The binder covers a surface of strands and loops on a putative methionine--tRNA ligase from Nitrososphaerota. Part of this surface mixes nonpolar side chains with lysines, while another part is a short acidic stretch containing glycine and proline. The binder is a nanobody of 122 residues, with the variable loops CDR1, CDR2 and CDR3.

Target sequence: MSESASEQFITFEEFSKVHLKIGKVIHAESMQGMKKVFKATIDLGSEQRELAVGGALHYKPEEFVGRMVVVCTNLEPKKIGSIISRGMLLAADGPEGKPVFLTITEDAPLGATIH

Starting nanobody sequence: EVQLVESGGGLVQPGGSLTLSCAASGSTSRIVTMAWYRQAPGKKRELVAGILNGGSTYYMDSVKGRFTISRDNAKNSVYLQMNSLRAEDTAVYYCAALVRGPDPWFFRDIYWGQGTLVTVSS

A model of the two together, with the target as the first chain:
């Protein structure tokens, strides 16, 4: 039944350890020397953060300005290129490895918690 | 690093069938998707079918109902069963693997096989 390569269930408590919030991209630009990632500033309502965004091979950064995005806000910060990235945008795998970034179809407040 | 070896291409008549195989080796634990692409002369490479780790499949519209992608996880292999072949299916078919890097900010790497030719001729 269960097994090696099979799904392992998690509890809701385990799922709740991942903090997801709605944010808005207010700035985005290339990072010098980085082919695969660009940097973006995300407005989370109560704060703004810089994040590295994986997608530079498939997108121009300016395409992101104004997008509502799903942000994992409690990922350990990491130095990526010229910034310390404080979170990560969620995306699905698209054709040829293109990241297809998650958004919302109706408005929500910046910083709204996602469950 | 992932290596992909395709096999099963060849010459087939319209209406015929062919099975393509792709074996993955190397650092296969981080593969998240296996897929088949094809490229006809003078055309852009296009996605034909893919299969995710969880088993979900997707297909381009023109092959739905005729092609079936499947996977054998024990062999790290993916297969494309092609039925009711048409002249317009003639192309070089490429196996591709989307691989999660160790760093989540560097999205997917894609690895390609060398391709296998499928010719459908009357």
């Amino acid at each position: 039944m269960s097994e090696s390569a099979s799904e392992q269930f998690i509890t809701f408590e385990e799922f709740s350890k991942v903090h997801l919030k709605i944010g808005k991209v207010i700035h985005a630009e290339s990072m010098q020397g980085m082919k695969k990632v660009f940097k973006a500033t995300i407005d989370l309502g109560s704060e703004q953060r810089e994040l590295a965004v994986g997608g530079a091979l498939h997108y121009k950064p300016e395409e992101f300005v104004g997008r509502m995005v799903v942000v994992c806000t409690n990922l350990e910060p990491k130095k990526i290129g010229s910034i310390i990235s404080r979170g990560m945008l969620l995306a699905a795998d698209g054709p040829e490895g293109k990241p297809v970034f998650l958004t919302i179809t109706e408005d929500a407040p910046l910083g709204a918690t996602i469950h | 690093e992932v290596q992909l070896v395709e096999s099963g291409g060849g010459l087939v008549q319209p209406g015929g069938s062919l099975t393509l195989s792709c074996a993955a080796s190397g650092s296969t634990s981080r593969i998240v998707t296996m897929a088949w692409y094809r490229q006809a002369p003078g055309k852009k490479r296009e996605l034909v079918a893919g299969i995710l780790n969880g088993g979900s499949t997707y297909y381009m519209d023109s092959v739905k109902g005729r092609f079936t992608i499947s996977r054998d996880n024990a062999k790290n292999s993916v297969y494309l069963q092609m039925n009711s072949l048409r002249a317009e299916d003639t192309a070089v078919y490429y196996c591709a693997a989307l691989v999660r890097g160790p760093d989540p900010w560097f999205f997917r790497d894609i690895y390609w096989g060398q391709g296998t030719l499928v010719t459908v001729s009357s």

None of these nanobodies has been made or assayed, and both the structures and the effects on binding are computed. Numbering is sequential along each chain and follows no antibody scheme. Each design is derived from, and compared with, the best one so far, called the parent.

## Design 1: G101D+F107G

Both substitutions fall in CDR3, where Gly101 has no stable contact with the target and Phe107 lies against target Ala91, Asp93 and Pro99. Together they are predicted to strengthen binding, and this design becomes the parent. Asp101 forms a salt bridge with target Lys36, while Gly107 gives up the contacts of the ring. The new charge pair may outweigh the lost packing, or glycine may let the loop settle more easily, but neither substitution is tried alone.

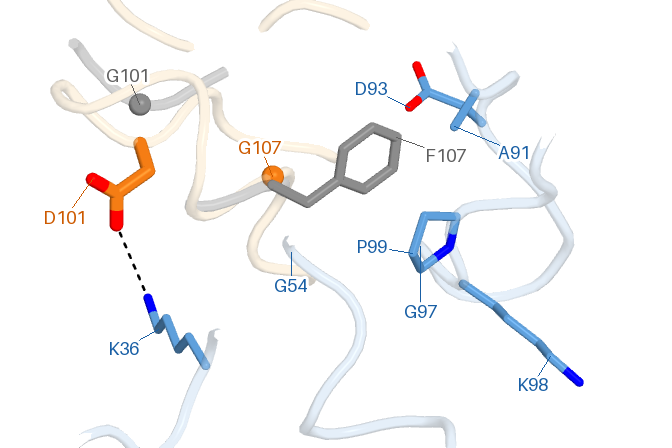
G101D+F107G near target Lys36, Ala91, Asp93 and Pro99, with old side chains in gray, new ones in orange and target residues in blue. Only one of the repeated predictions is pictured each time, with dashes for its possible hydrogen bonds; a bond that most other predictions lack is treated as absent in the text.

## Design 2: S56T

Ser56 in CDR2, which grazes target Ser4, is replaced by threonine. Predicted binding is essentially unchanged, and the parent stands. Thr56 makes no lasting contact, suggesting that the serine's light touch contributes little.

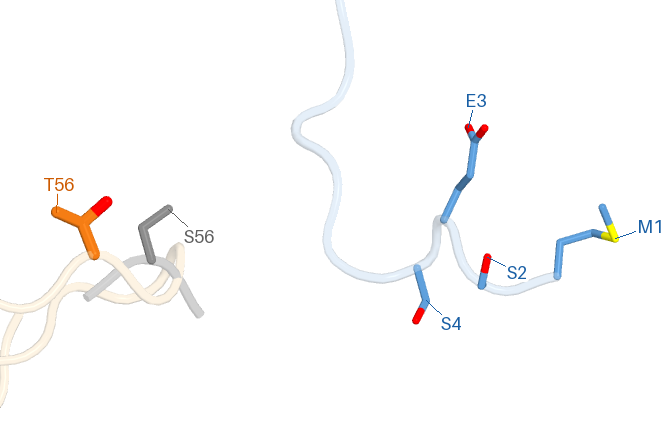
S56T beside the target's N-terminal residues, Met1 to Ser4.

## Design 3: F106Y+D109G

In the parent's CDR3, Phe106 rests on target Met34, Lys36 and Val37, and Asp109 forms a salt bridge with that same lysine. Changing them to tyrosine and glycine is predicted to weaken binding, so neither change is kept. Tyr106 retains the ring's contacts and also reaches target Ile80, but Gly109 loses the salt bridge. The cost could come from the missing charge, from a hydroxyl placed among largely nonpolar groups, or from both.

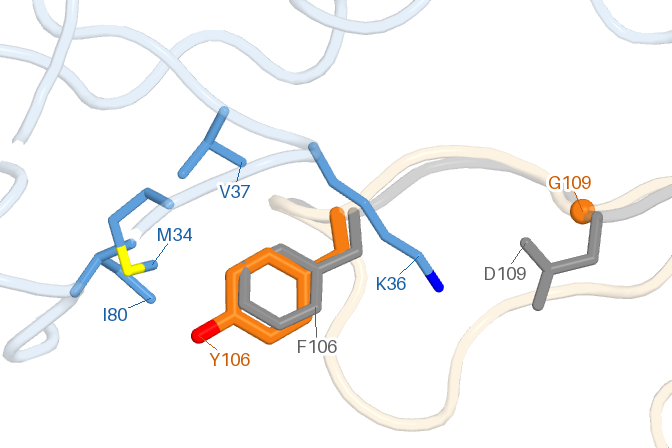
F106Y+D109G with target Met34, Lys36, Val37 and Ile80.

## Design 4: G54A

Alanine replaces Gly54, a CDR2 residue in marginal contact with target Ser4. The substitution is predicted neither to strengthen nor to weaken binding appreciably, and it is not carried forward. Ala54 has no stable partner on the target, so its methyl group probably adds no useful packing.

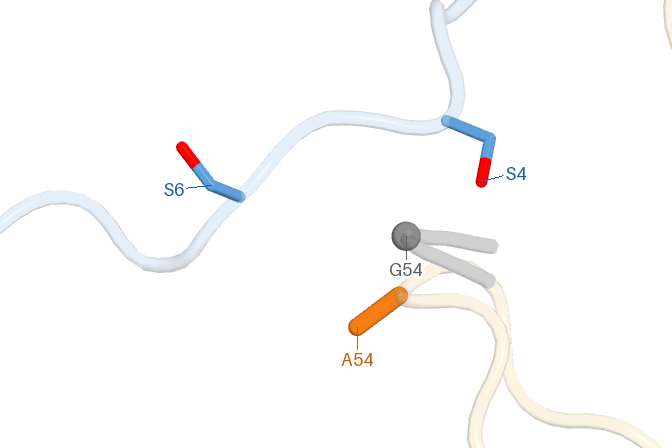
G54A near target Ser4 and Ser6.

## Design 5: I110L

Ile110 of CDR3 leans on target Glu96 and is exchanged for its isomer, leucine. Modelled binding stays about level, leaving the parent in place. Leu110 only brushes Glu96, which suggests that a close fit here matters little.

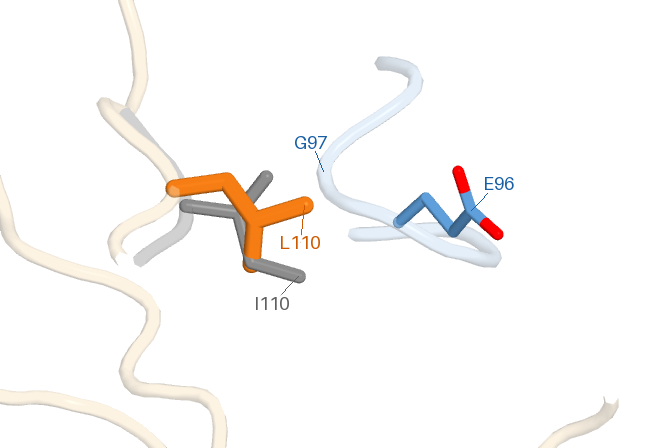
I110L alongside target Glu96 and Gly97.

## Design 6: L98R+P104T

This pair alters the CDR3 residues Leu98, which sits against target Gly97, and Pro104, which contacts target Met88. It is predicted to weaken binding greatly and is discarded. The nanobody can no longer be placed reliably on the target, so its new contacts are unknown. A long, charged arginine may fit poorly where leucine lay, and removing proline may loosen the loop, but the two effects cannot be separated.

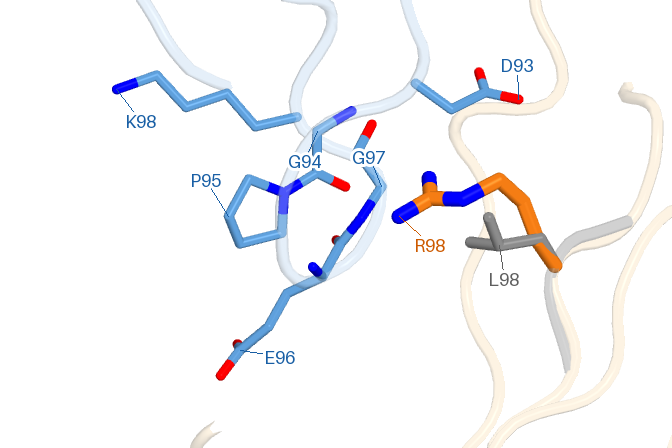
L98R, with the variant overlaid on the parent's pose, beside target residues Asp93 to Lys98.

## Design 7: F106Y+I110L

Tyrosine replaces Phe106, which contacts target Met34, Lys36 and Val37, and leucine replaces Ile110, which contacts target Glu96. The combination is predicted to weaken binding, and the parent is retained.

Tyr106 adds a contact with target Ile80, Leu110 disengages, and the nanobody shifts on the surface. Its Tyr58 now meets target Glu96, Arg100 pairs with target Asp93, and Arg108 hydrogen-bonds to the backbone of target Gly97. In exchange, binder Tyr37 loses its hydrogen bond to the Glu96 backbone, and binder Trp105 leaves target Ala52. Because I110L alone is about neutral, the tyrosine is the likelier cause, although the substitutions may interact.

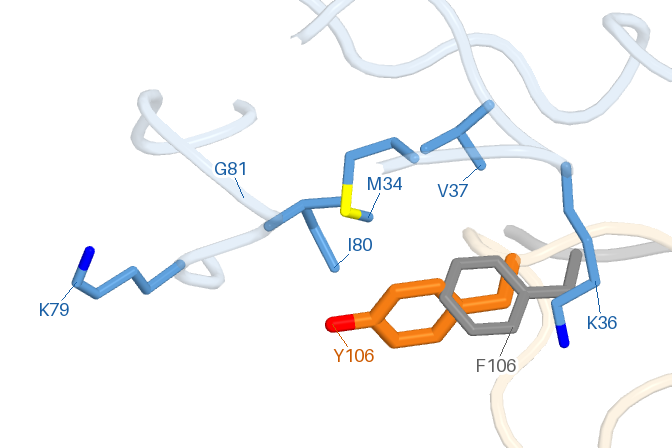
F106Y among target Met34, Lys36, Val37 and Ile80.

## Design 8: F106Y+D109L

Here F106Y, at the ring lying on target Met34, Lys36 and Val37, accompanies a leucine in place of Asp109, a salt-bridge partner of Lys36. Binding is predicted to weaken, and the pair is set aside. Tyr106 touches the same residues as phenylalanine, whereas Leu109 hardly reaches the lysine and cannot complement its charge. Losing the salt bridge plausibly hurts, but both designs that remove Asp109 also carry the tyrosine, leaving the aspartate's own contribution uncertain.

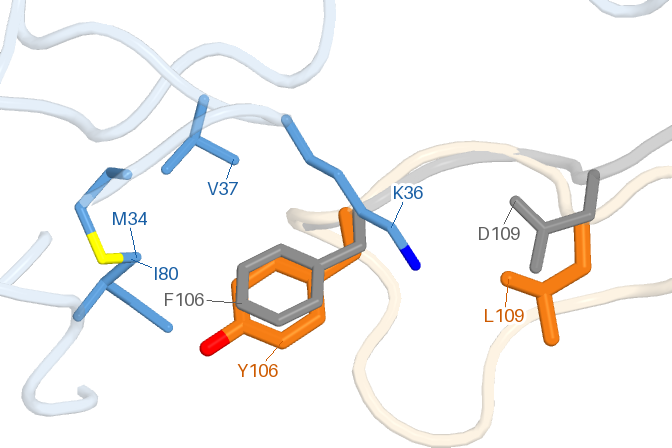
F106Y+D109L next to target Met34, Lys36, Val37 and Ile80.

## Design 9: G55A

Gly55 in CDR2 just reaches target Ser4 and is changed to alanine. No real difference in binding is predicted, so the glycine stays. Ala55 forms no persistent contact, consistent with this part of CDR2 lying at the fringe of the interface.

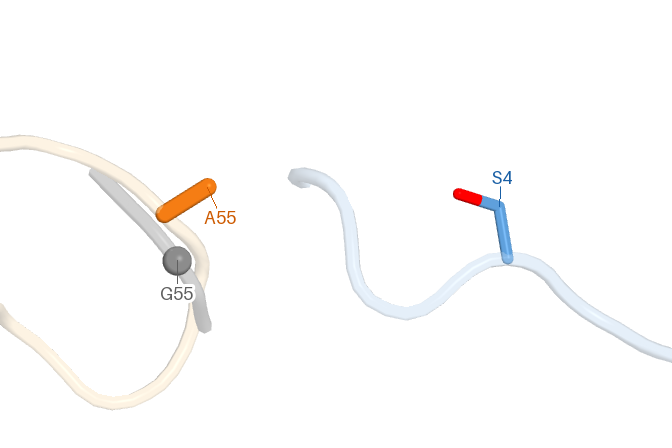
G55A near target Ser4.

## Design 10: W105N

Asparagine replaces Trp105 of CDR3. The tryptophan nestles among target Ala52, Leu75, Lys78, Ile80, Ser85 and Met88, and it hydrogen-bonds to Ser85 and the backbone of target Gly87. The substitution is predicted to weaken binding severely and is rejected. No dependable bound arrangement emerges for this design. Asparagine can form hydrogen bonds, but it lacks the broad nonpolar face of the indole ring, which probably anchors the loop.

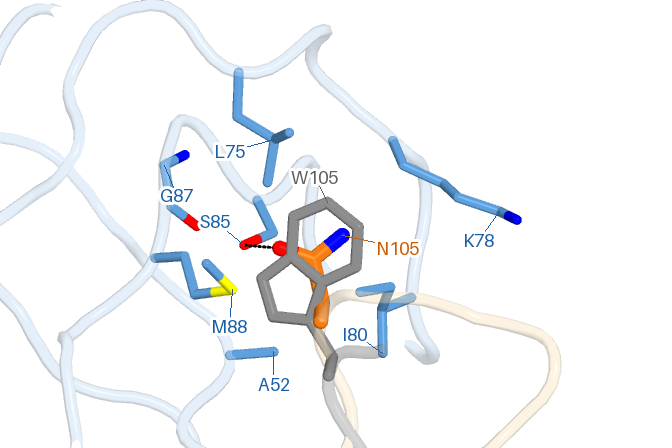
W105N surrounded by target Ala52, Leu75, Lys78, Ile80, Ser85, Gly87 and Met88.

## Design 11: T33R

Thr33 in CDR1, which has no consistent contact with the target, becomes arginine. This is predicted to strengthen binding, and T33R joins G101D+F107G in the new parent. Arg33 hydrogen-bonds to the backbone of target Gly94. Its length apparently spans a gap that threonine cannot, and its positive charge should suit the acidic neighbourhood of target Asp93 and Glu96.

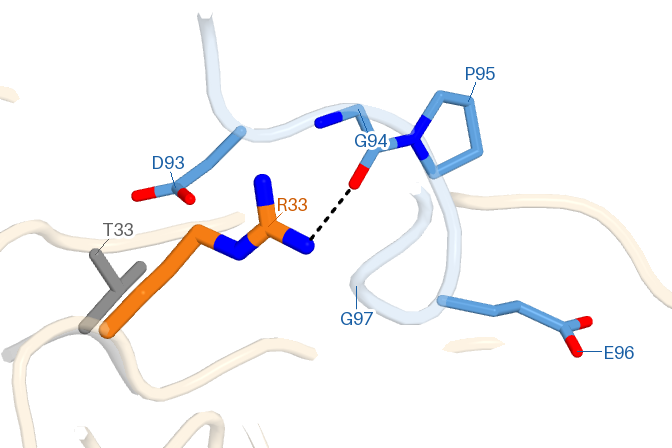
T33R beside the target segment Asp93 to Gly97, including Gly94.

## Design 12: I110N

Binder Ile110, resting on target Glu96, is changed to polar asparagine. Binding is predicted to hold roughly steady, and the parent keeps its isoleucine. Asn110 still lies against Glu96, and binder Arg33 gains a hydrogen bond to the backbone of target Asp93 without evident benefit. Position 110 seems to tolerate both polar and nonpolar side chains of moderate size.

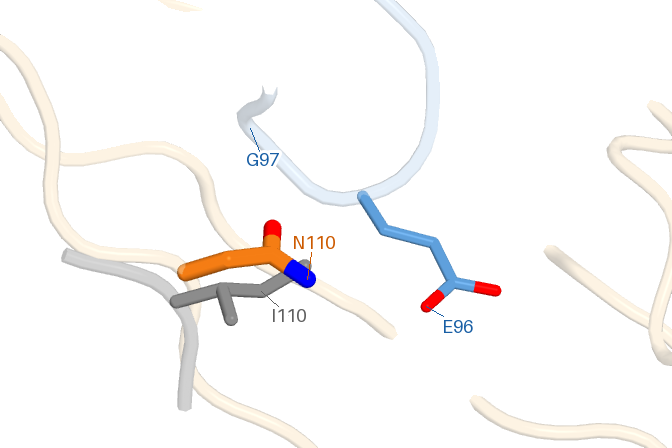
I110N with target Glu96 and Gly97.

## Design 13: D103E

Asp103 in CDR3 forms a salt bridge with target Lys78, and glutamate extends it by a methylene group. The longer side chain is predicted to strengthen binding and passes into the parent. Glu103 keeps the salt bridge and also lies against target Lys78 and Ile80, although binder Pro104 loses contact with target Met88. The extra reach probably lets the residue add packing while preserving the charge pair.

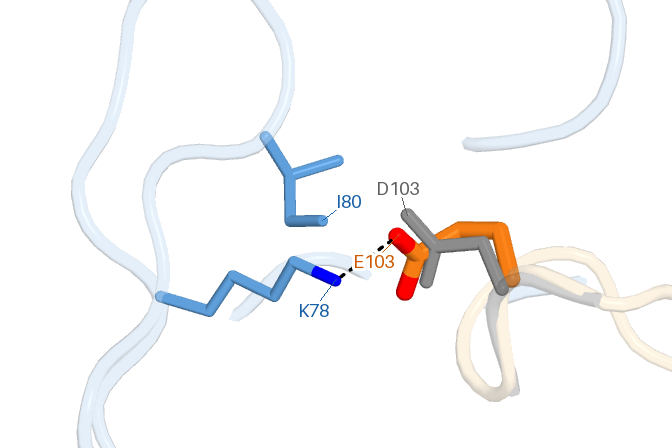
D103E next to target Lys78 and Ile80.

## Design 14: L52N

Leu52 of CDR2, with no regular partner on the target, is replaced by asparagine. The predicted effect on binding is negligible, and the substitution is not adopted. Asn52 is equally unengaged, which likely explains why its polarity makes so little difference.

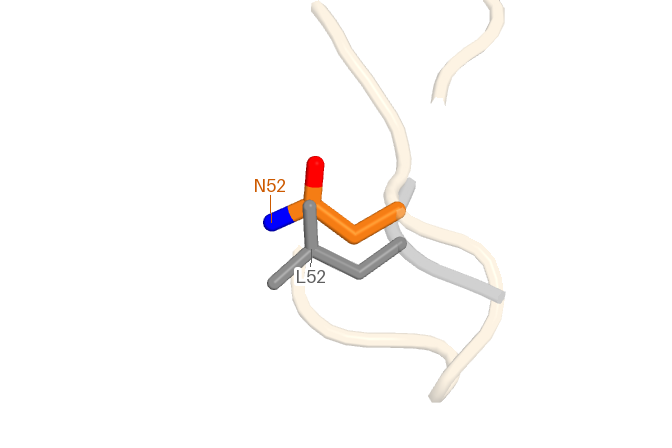
L52N, with no target residue close enough to be drawn.

## Design 15: S56M+L98I

In the current parent, Ser56 of CDR2 has no stable target contact, while Leu98 of CDR3 lies against target Asp93 and Gly97. Substituting methionine and isoleucine, respectively, is predicted to weaken binding, so the parent remains. Met56 finds no partner, and Ile98 keeps Gly97 but loses Asp93. Elsewhere, binder Arg108 comes against Gly97, and framework Arg45 loses a salt bridge with target Glu96. Isoleucine's branching near the backbone may disturb the local fit, though a contribution from methionine cannot be excluded.

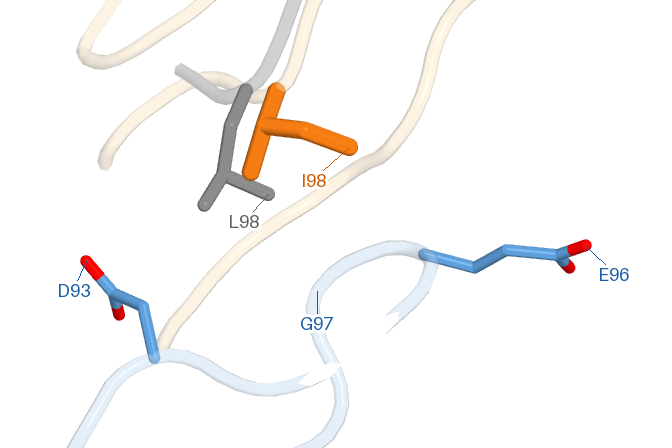
L98I with target Asp93, Glu96 and Gly97.

## Design 16: G54T

Threonine takes the place of Gly54, which skims target Ser4 from CDR2. Computed binding is much the same, and the parent is unchanged. Like alanine at this position, Thr54 makes no sustained contact, so the added side chain appears to have nothing to engage.

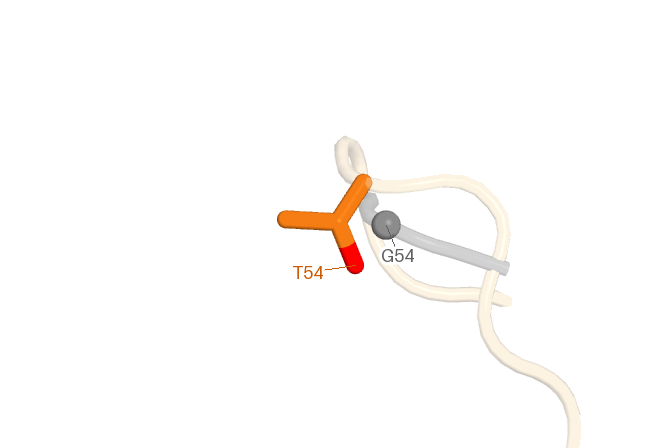
G54T, with no target residue near enough to appear.

## Design 17: L98H

Binder Leu98, in contact with target Asp93 and Gly97, is changed to histidine. Binding is predicted to weaken sharply, and leucine is retained. His98 makes only glancing contact with target Gly94 and Gly97. A flat, polar ring probably cannot reproduce leucine's fit against this segment. The result isolates the importance of position 98, which the paired designs containing arginine and isoleucine could only suggest.

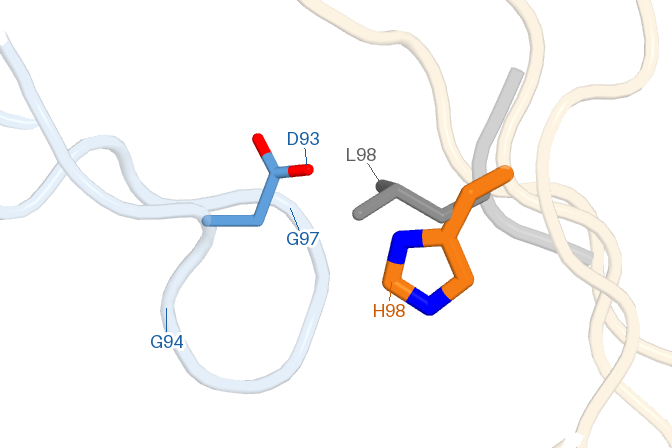
L98H near target Asp93, Gly94 and Gly97.

## The resulting interface

The best design overall is Design 13, which carries T33R+G101D+D103E+F107G. Together these substitutions are predicted to strengthen binding greatly over the starting nanobody, although confidence in the modelled interface is only moderate.

Final nanobody sequence: EVQLVESGGGLVQPGGSLTLSCAASGSTSRIVRMAWYRQAPGKKRELVAGILNGGSTYYMDSVKGRFTISRDNAKNSVYLQMNSLRAEDTAVYYCAALVRDPEPWFGRDIYWGQGTLVTVSS

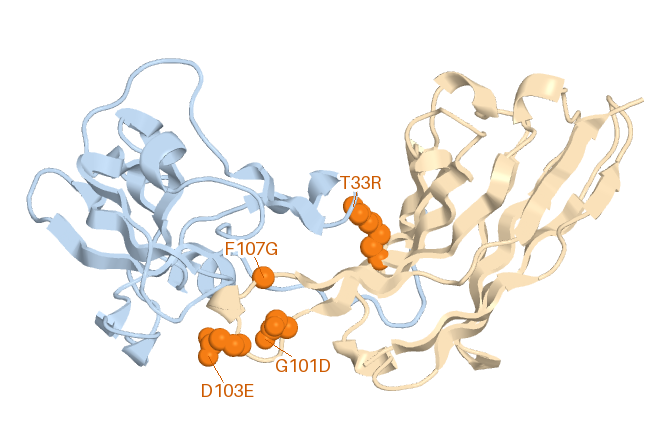
The whole final complex, with the target in pale blue, the binder in pale orange and the side chains that differ from the start as orange spheres.

The predictions favor an interface carried mainly by CDR3. Its clearest requirements are tryptophan at position 105, set among target Leu75, Ile80, Met88 and their neighbours, and leucine at 98, against target Asp93 and Gly97. Phenylalanine appears preferable at 106, over target Met34 and Val37, since every design with tyrosine there fares worse, albeit always with another substitution.

Around these residues, the favored side chains complement the target's charges. Glutamate at 103 suits target Lys78 better than aspartate does, and aspartates at 101 and 109 pair with target Lys36, the former introduced together with glycine at 107. Along the acidic stretch, arginine at 33 reaches the backbone of target Asp93 and Gly94, binder Arg108 pairs with Asp93, and framework Tyr37, Arg45 and Trp112 engage target Glu96.

The single substitutions tried in CDR2 and at position 110 offer little in either direction. The predictions argue most strongly against a small polar residue in place of Trp105 or a polar ring in place of Leu98, and more tentatively against other replacements of that leucine, a hydroxyl on Phe106, or the loss of charge at Asp109.